Reading a nanobody interface on the ribonuclease VapC

The surface of VapC covered by this nanobody combines a largely hydrophobic patch between helices with neighbouring strands and loops, and several charged side chains lie along its rim. VapC is a bacterial ribonuclease, the toxin of a toxin–antitoxin pair.

The target sequence is: MASAANGLLVIDTDVLIDYLRDQPLAVAFLEGCDQPLAASVVSIAELYVGVREGVERQRLDAFVSAFEVLPLEKEAAMKAGLLRRQYGRSHGTGLADALIAASVQAGGATLATLNRRHFPMLANVLVPYAKGG

The starting nanobody is: EVQLQASGGGLVQAGGSLRLSCAASGSISRIQSMAWYRQSPGKERELVAKSFLIRKKYADSVKGRFTISNDAAKNTVDLQMNSLKPEDTAVYYCNARVGSRYGGRYTTEDVWGQGTQVTVSS

Backbone model:
Amino acid sequence: MASAANGLLVIDTDVLIDYLRDQPLAVAFLEGCDQPLAASVVSIAELYVGVREGVERQRLDAFVSAFEVLPLEKEAAMKAGLLRRQYGRSHGTGLADALIAASVQAGGATLATLNRRHFPMLANVLVPYAKGG
Amino acid sequence: EVQLQASGGGLVQAGGSLRLSCAASGSISRIQSMAWYRQSPGKERELVAKSFLIRKKYADSVKGRFTISNDAAKNTVDLQMNSLKPEDTAVYYCNARVGSRYGGRYTTEDVWGQGTQVTVSS
């Protein structure tokens, strides 16, 4: 019941960043997962935008290597543009969100994110924790 | 099919060192975690060390003496055991949580290796 049709759990950029910064809730969430873990190529790109060379880069490379990588095909990219157009103003859906959403839809996966509002187009969204006060 | 092969056990005097190795073989898409457990006669299997993503955990009884390390290119995880004590005597088992793909469906499974005996004489 809890798993997506193909069993894959795609981890959004915000959760990945939290884990890399040792946020306790993100660590507990990912370490407690029974599902195969994946990340979108969009999220991977976002992580590398800010990485500093050296130890930080080595740590990021190791982290990324542990995930199944969700590809971004032409059809998903076209859909993403339309999703961004449809939900950008109403739900705050950015282009990166839309690209991730389209890839998740194409793969029949579940998305784990802290920003459910940005993903109205997805039926299977897991909000794994709340960062309270 | 995924299989784990543990090796490196043996007999050593107290204070000595051993290095255990666990190699994964078969069809593997992703290893999410690898771990070493041990079991003494009459006792339950206990966690010794675990590598999950980029984080490592150790049982209190081995902290500072044992080190877990990964080699993703070889699909191996090693356990370096230093300052060995007689109470470390046990059969050591490696375990992996492995992602796999069957007919377009992604799953995970826990896979166990056969044990390797470590005996520490006083």
């Amino acid at each position: 019941m809890a798993s997506a049709a193909n069993g894959l759990l795609v981890i959004d950029t915000d959760v990945l960043i939290d884990y890399l910064r040792d946020q306790p809730l993100a660590v507990a969430f990912l370490e407690g997962c029974d599902q195969p873990l994946a990340a979108s190529v969009v999220s991977i790109a976002e992580l590398y935008v800010g990485v500093r060379e050296g130890v930080e880069r080595q740590r990021l490379d190791a982290f990324v290597s542990a995930f199944e990588v969700l590809p971004l095909e032409k059809e998903a990219a076209m859909k993403a543009g339309l999703l961004r157009r449809q939900y950008g103003r109403s739900h705050g859906t950015g282009l990166a969100d839309a690209l991730i959403a389209a890839s998740v839809q194409a793969g029949g996966a579940t998305l784990a994110t802290l920003n459910r509002r940005h993903f109205p187009m997805l039926a299977n969204v897991l909000v794994p924790y709340a960062k309270g006060g | 099919e995924v299989q784990l092969q543990a090796s490196g056990g043996g007999l050593v005097q107290a204070g000595g060192s051993l290095r255990l190795s666990c190699a994964a073989s078969g069809s593997i898409s992703r290893i999410q975690s690898m771990a070493w457990y041990r079991q003494s006669p009459g006792k339950e299997r206990e966690l010794v060390a675990k590598s999950f993503l980029i984080r490592k955990k150790y049982a209190d009884s081995v902290k500072g003496r044992f080190t877990i390390s990964n080699d993703a290119a070889k699909n191996t995880v090693d356990l370096q055991m230093n300052s060995l004590k007689p109470e470390d005597t046990a059969v050591y088992y490696c375990n992996a949580r492995v992602g796999s793909r069957y007919g377009g469906r992604y799953t995970t499974e826990d896979v166990w290796g056969q044990g390797t005996q470590v005996t520490v004489s006083s």

Residues are numbered sequentially along each chain, without an antibody numbering scheme. Every structure and every effect on binding here is computed, and none is measured.

At the start, the binder's CDR2 lies on the helical patch, around target Tyr19, Leu30 and Phe63. CDR1 reaches target Leu37 and Phe67, while CDR3 covers target Pro36 and the N-terminal region. Each mutant carries a pair of binder edits and is compared with the reference, the best design so far, which is initially the starting nanobody.

Mutant 1, Phe52Leu with Thr107Ile, ranks far worse. In the reference, Phe52 of CDR2 rests against target Leu30 and Glu31, whereas Thr107 of CDR3 only grazes target Pro36. The mutant cannot be placed reliably on the target, so there are no new contacts to read. Leucine stays hydrophobic but lacks the broad, flat ring, which makes it a plausible cause, though the paired edits cannot be separated.

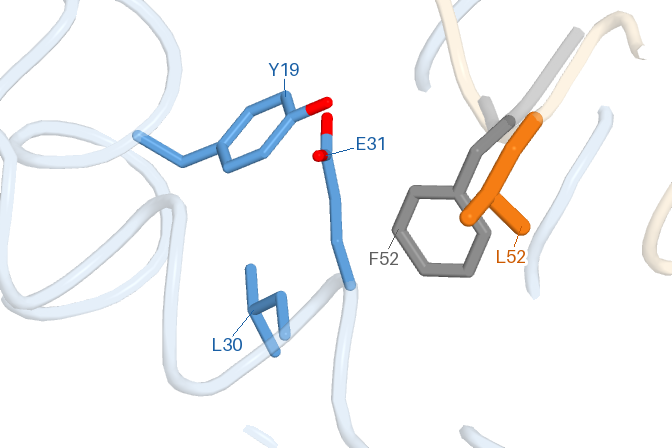
Phe52Leu beside target Tyr19, Leu30 and Glu31, with the old side chain gray, the new one orange and target residues blue. In every panel, a dashed line is a polar contact in that particular model; only those that persist from model to model count as bonds in the text.

Mutant 2 combines Phe52Trp and Leu53Thr, and the predicted effect is strongly negative. Leu53 of CDR2 normally lies against the rings of target Tyr19 and Phe67, and the mutant has no dependable binding geometry. Threonine offers those rings a shorter, more polar partner, while tryptophan may be too large for the space beside target Leu30.

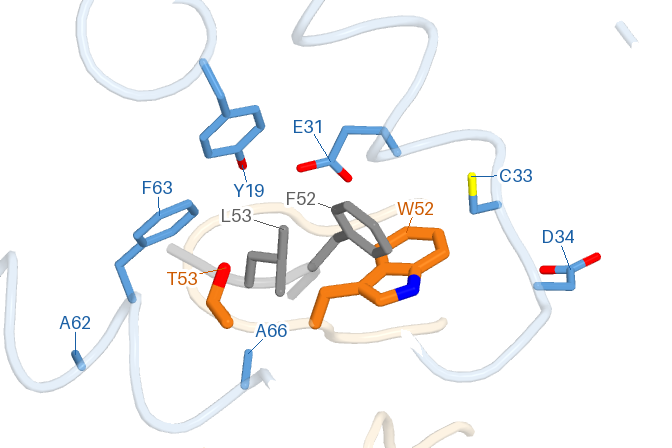
Phe52Trp and Leu53Thr among target Tyr19, Glu31, Cys33, Ala62, Phe63 and Ala66.

In mutant 3, Ser29Trp and Ile54Arg make the modelled interaction much weaker. Ser29 of CDR1 just brushes target Glu68, but Ile54 of CDR2 nestles among target Tyr19, Arg59, Ala62 and Phe63. No clear placement survives. An arginine here would bring positive charge into a mostly nonpolar site next to target Arg59, and the bulky Trp29 could add trouble of its own.

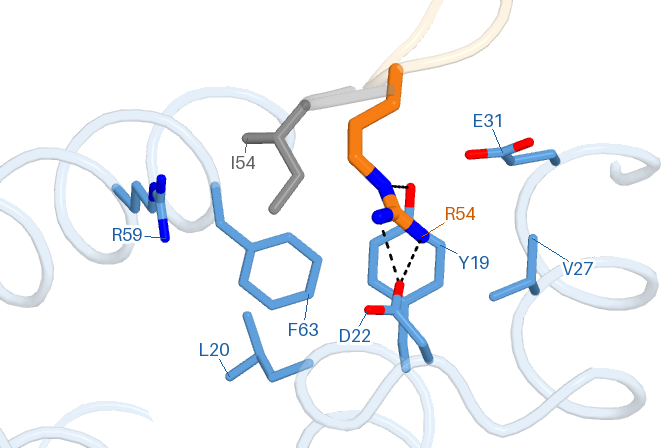
Ile54Arg with target Tyr19, Asp22, Arg59 and Phe63 around it.

Mutant 4, with Leu53Ile and Tyr106Glu, is predicted to diminish binding sharply. Tyr106 of CDR3 spans target Leu8, Pro36 and Glu68 in the reference, and the mutant's position is uncertain. Glutamate removes the ring and would put a negative charge near another acid. Isoleucine branches closer to the backbone than leucine and may also fit target Tyr19 and Phe67 less well.

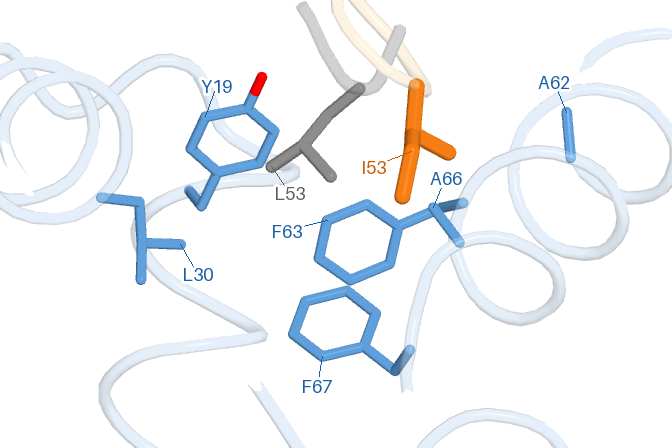
Leu53Ile, laid onto the earlier design's pose, near target Tyr19, Leu30, Phe63 and Phe67.

Mutant 5 carries Phe52Tyr and Thr107Leu and ranks much worse, again without a trustworthy complex. Tyrosine adds only a hydroxyl to the ring lying on target Leu30 and Glu31, but a buried hydroxyl needs both room and a hydrogen-bond partner. Alternatively, the larger Leu107 may disturb CDR3 near target Pro36.

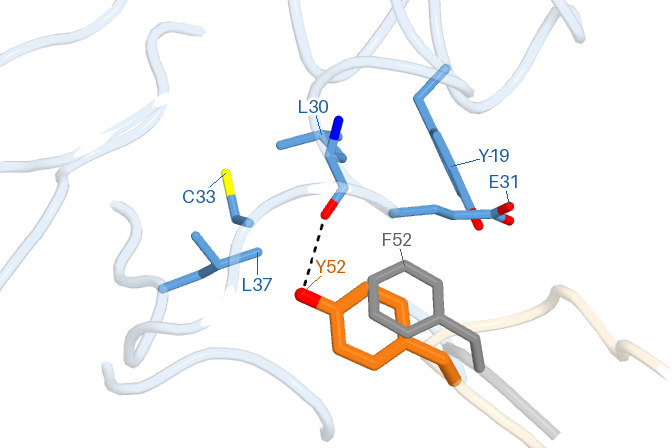
Phe52Tyr beside target Tyr19, Leu30, Glu31, Cys33 and Leu37.

With Ile54Val and Thr108Pro, mutant 6 has a far weaker modelled interaction. In the reference, Thr108 of CDR3 hydrogen-bonds to the backbone of target Asp34 and lies against target Gln35 and Pro36. The mutant finds no convincing placement. Proline has neither a hydroxyl nor a backbone NH to donate, and it constrains the loop. Valine merely trims a carbon from the side chain near target Phe63, so proline is the likelier cause.

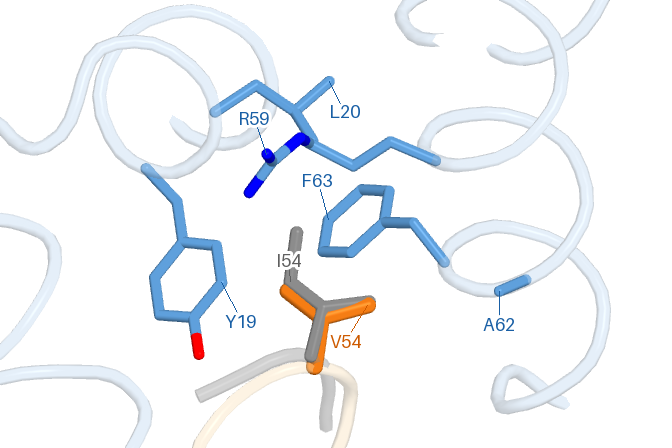
Ile54Val facing target Tyr19, Leu20, Arg59, Ala62 and Phe63.

Mutant 7, Arg97Ile with Thr107Val, ranks about the same as the reference. Arg97 of CDR3 hydrogen-bonds to the backbone of target Cys33, while Ile97 makes no lasting contact. Val107, similar in shape to threonine, still only skims target Pro36. Binder Ser29 gains a hydrogen bond to target Glu68, which may offset the loss. The Arg97 bond appears dispensable, but the reference stays unchanged.

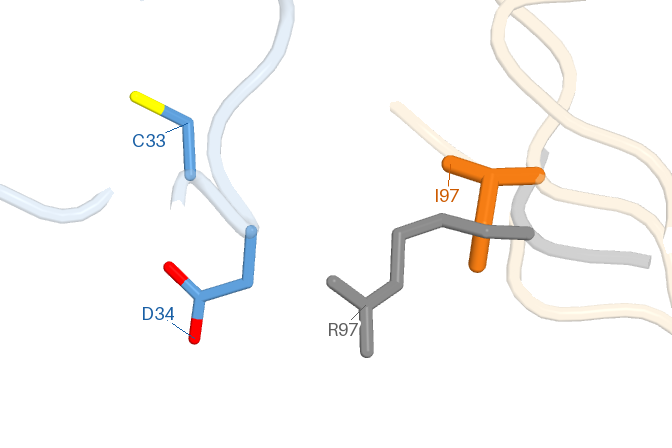
Arg97Ile next to target Cys33 and Asp34.

Mutant 8 introduces Leu53Phe and Ile54Trp, with an essentially neutral predicted effect. Phe53 keeps target Tyr19 and exchanges target Phe67 for Phe63 and Ala66. Trp54 keeps target Tyr19 and Arg59 and reaches Leu20, but leaves Ala62 and Phe63. Binder Phe52 also loses its hold on target Leu30. The patch evidently accommodates larger hydrophobic groups by redistributing contacts, with no net gain, and neither edit is kept.

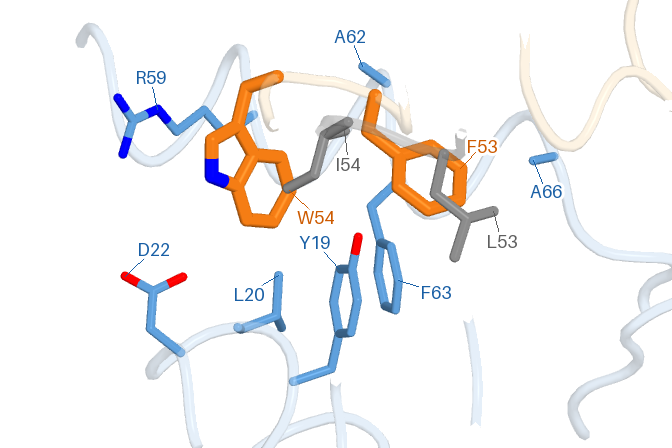
Leu53Phe and Ile54Trp against target Tyr19, Leu20, Arg59, Phe63 and Ala66.

For mutant 9, Ile54Tyr and Arg55Val are predicted to diminish binding greatly. Arg55 of CDR2 lies along target Tyr19 and Val27 and forms salt bridges with target Asp22 and Glu31. The mutant has no reliable docking. Valine can supply neither that reach nor that charge. Since position 54 has already accepted a large ring, suspicion falls mainly on the loss of Arg55.

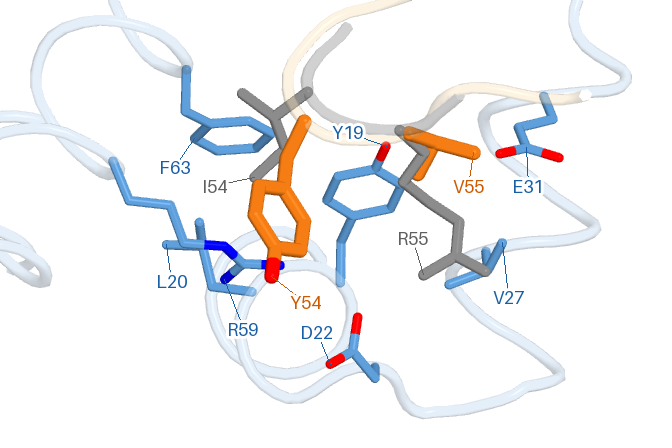
Ile54Tyr and Arg55Val, laid onto the earlier design's pose, near target Tyr19, Asp22, Val27, Glu31 and Arg59.

Mutant 10, Ile54Val with Lys56Leu, ranks better. Val54 retains target Arg59, Ala62 and Phe63 but releases Tyr19, which now makes a hydrogen bond with the backbone of binder Leu53. Position 56 of CDR2 has no persistent target contact as lysine or leucine. The smaller valine may let the loop settle differently, although Leu56 could act indirectly. This result also strengthens the case against proline in mutant 6. Both edits enter the reference.

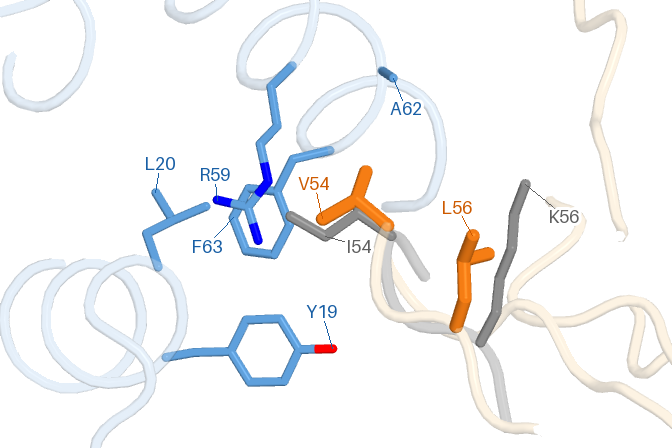
Ile54Val and Lys56Leu, shown with target Tyr19, Arg59, Ala62 and Phe63.

In mutant 11, Arg30Lys and Thr107Gly have a negative predicted effect. In the current reference, Arg30 of CDR1 forms a salt bridge with target Glu68. Lys30 instead hydrogen-bonds to the backbone of target Ser65 and rests on target Ala66 and Phe67. Gly107 remains marginal at target Pro36. Binder Leu53 loses its backbone bond to target Tyr19 and its contact with target Leu30, suggesting that the disturbance spreads to CDR2. The edits are dropped.

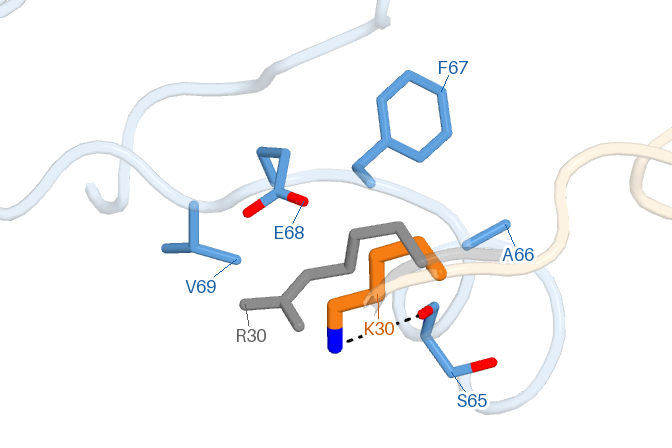
Arg30Lys alongside target Ser65, Ala66, Phe67 and Glu68.

Mutant 12 pairs Arg30Ser with Gly104Asp, and the modelled interaction gets stronger. Ser30 replaces the salt bridge to target Glu68 with a hydrogen bond and touches target Phe67. Binder Ser29 also bonds to Glu68. Position 104 stays off the target, but elsewhere in CDR3, Thr108 gains a backbone-to-backbone bond with target Ser3, and Glu109 meets target Ala2. Short hydroxyl side chains seem to suit Glu68 without any need for positive charge, though Asp104 may contribute by shaping its loop. This mutant becomes the reference.

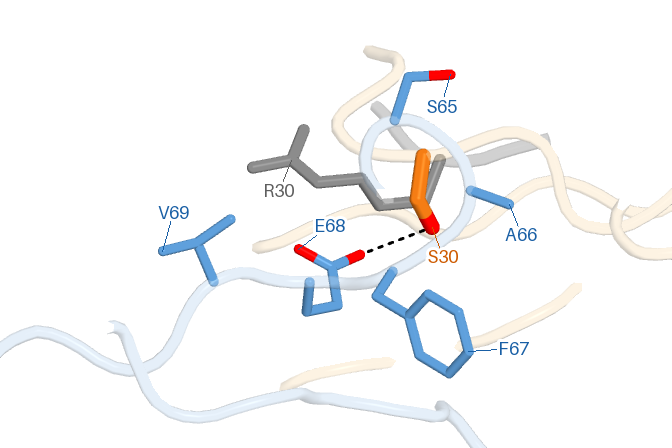
Arg30Ser alongside target Ser65, Ala66, Phe67 and Glu68.

Mutant 13, carrying Ser100Val and Glu109Leu in CDR3, leaves the modelled interaction about unchanged. Val100 loses the serine's slight touch on target Glu68, and Leu109 loses the glutamate's contact with target Ala2. Binder Thr108 trades its bond to target Ser3 for contact with target Gln35, while binder Ser30 shifts from target Phe67 further toward Glu68. Contacts at the target's N-terminal tip therefore seem to matter little. The reference stands.

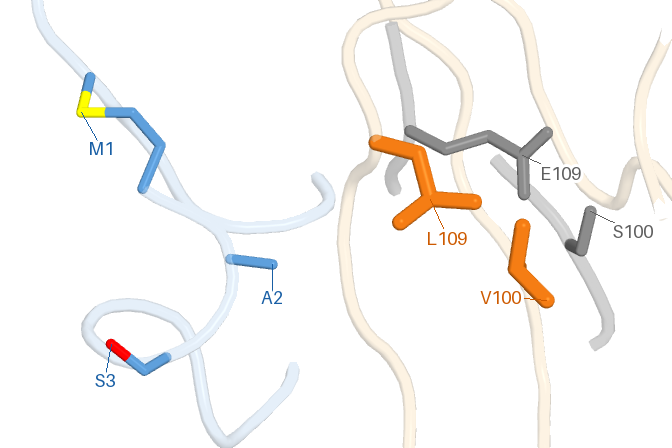
Glu109Leu and Ser100Val, shown with target Met1, Ala2 and Ser3.

Mutant 14 makes the edits Ser30Arg and Phe52Leu and ranks far worse. In the reference, Ser30 bonds to target Glu68, and Phe52 now adds a backbone hydrogen bond with target Tyr19 to its contacts with target Leu30 and Glu31. The mutant cannot be positioned with confidence. Earlier references docked with Arg30, so its return is unlikely to explain the whole loss. As in mutant 1, the missing phenylalanine ring is the main suspect.

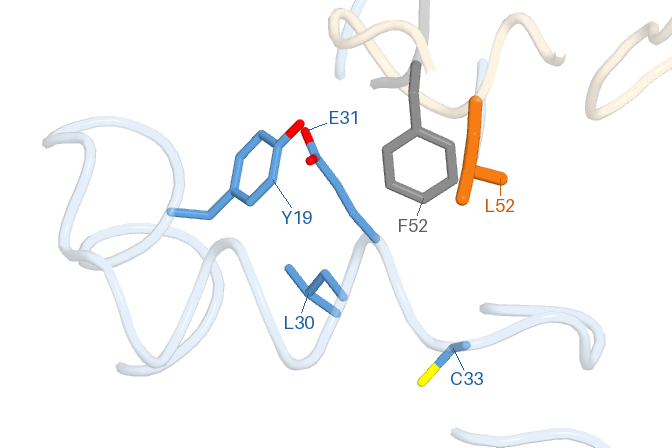
Phe52Leu near target Tyr19, Leu30, Glu31 and Cys33.

Mutant 15 has Gln32Val and Thr107Tyr, and the predicted effect is heavily negative. In the reference, Gln32 of CDR1 rests on target Leu37, and Thr107 lightly touches target Ala5 and Pro36. The mutant's placement is unresolved. Valine lacks glutamine's length and polar tip, while tyrosine may crowd CDR3, and either could be responsible.

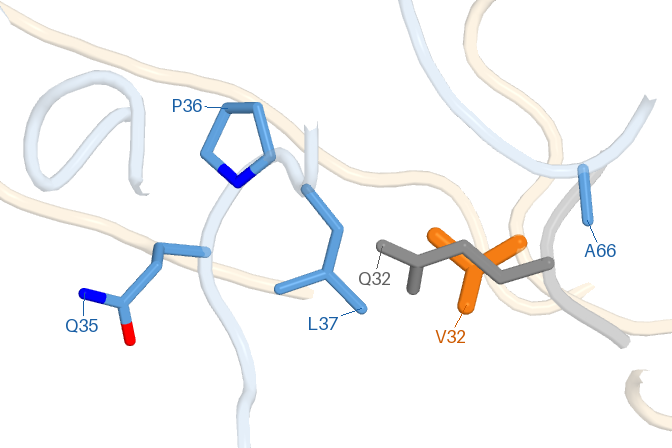
Gln32Val, laid onto the earlier design's pose, near target Gln35, Pro36, Leu37 and Ala66.

In mutant 16, Gly99Ser and Arg101Lys, both in CDR3, are predicted to boost binding. Gly99 only brushes target Glu68, and Ser99 brushes both Glu68 and target Pro36. Position 101 makes no stable contact before or after. Binder Ser30 loses target Phe67, and binder Thr108 and Glu109 let go of target Ser3 and Ala2. The contacts do not explain the gain, though serine might restrict the loop more than glycine does. Both edits are kept.

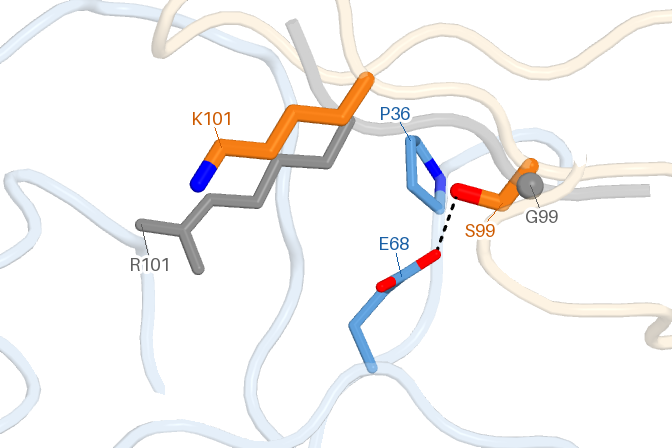
Gly99Ser and Arg101Lys, shown with target Pro36 and Glu68.

Mutant 16 is the best design overall, carrying Arg30Ser, Ile54Val, Lys56Leu, Gly99Ser, Arg101Lys and Gly104Asp. It ranks far better than the starting nanobody, and its predicted interface is moderately confident.

The final sequence is: EVQLQASGGGLVQAGGSLRLSCAASGSISSIQSMAWYRQSPGKERELVAKSFLVRLKYADSVKGRFTISNDAAKNTVDLQMNSLKPEDTAVYYCNARVSSKYGDRYTTEDVWGQGTQVTVSS

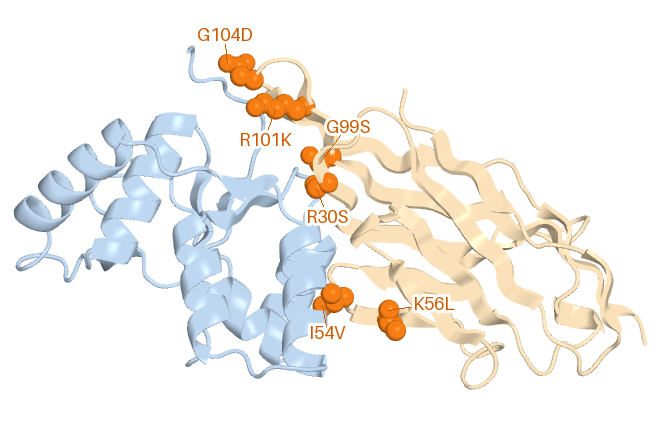
The whole final complex, with the target pale blue, the binder pale orange and side chains that differ from the start as orange spheres.

For this target, the predictions favor a hydrophobic CDR2 on the helical patch, with polar contacts around it. Because edits always come in pairs, each preference is an inference. Binder position 52 favors phenylalanine against target Leu30 and Glu31, since every mutant with leucine, tyrosine or tryptophan there ranks far worse. Position 53 suits leucine, or phenylalanine, among the target's aromatic rings. Position 54 suits a hydrophobic residue beside target Arg59, Ala62 and Phe63, with valine in the best design. Binder Arg55 supplies the long, positive side chain that reaches target Asp22 and Glu31.

Beyond that patch, the predictions favor binder serines 29 and 30 at target Glu68, binder Gln32 by target Gln35 and Leu37, binder Tyr106 over target Leu8 and Pro36, and binder Thr108 bonding to the backbone of target Asp34. Binder Arg97, which ends in a salt bridge with Asp34, appears less essential. The substitutions to avoid are threonine or isoleucine at 53, positive charge at 54, an acid at 106, proline at 108, and anything much larger than threonine or valine at 107.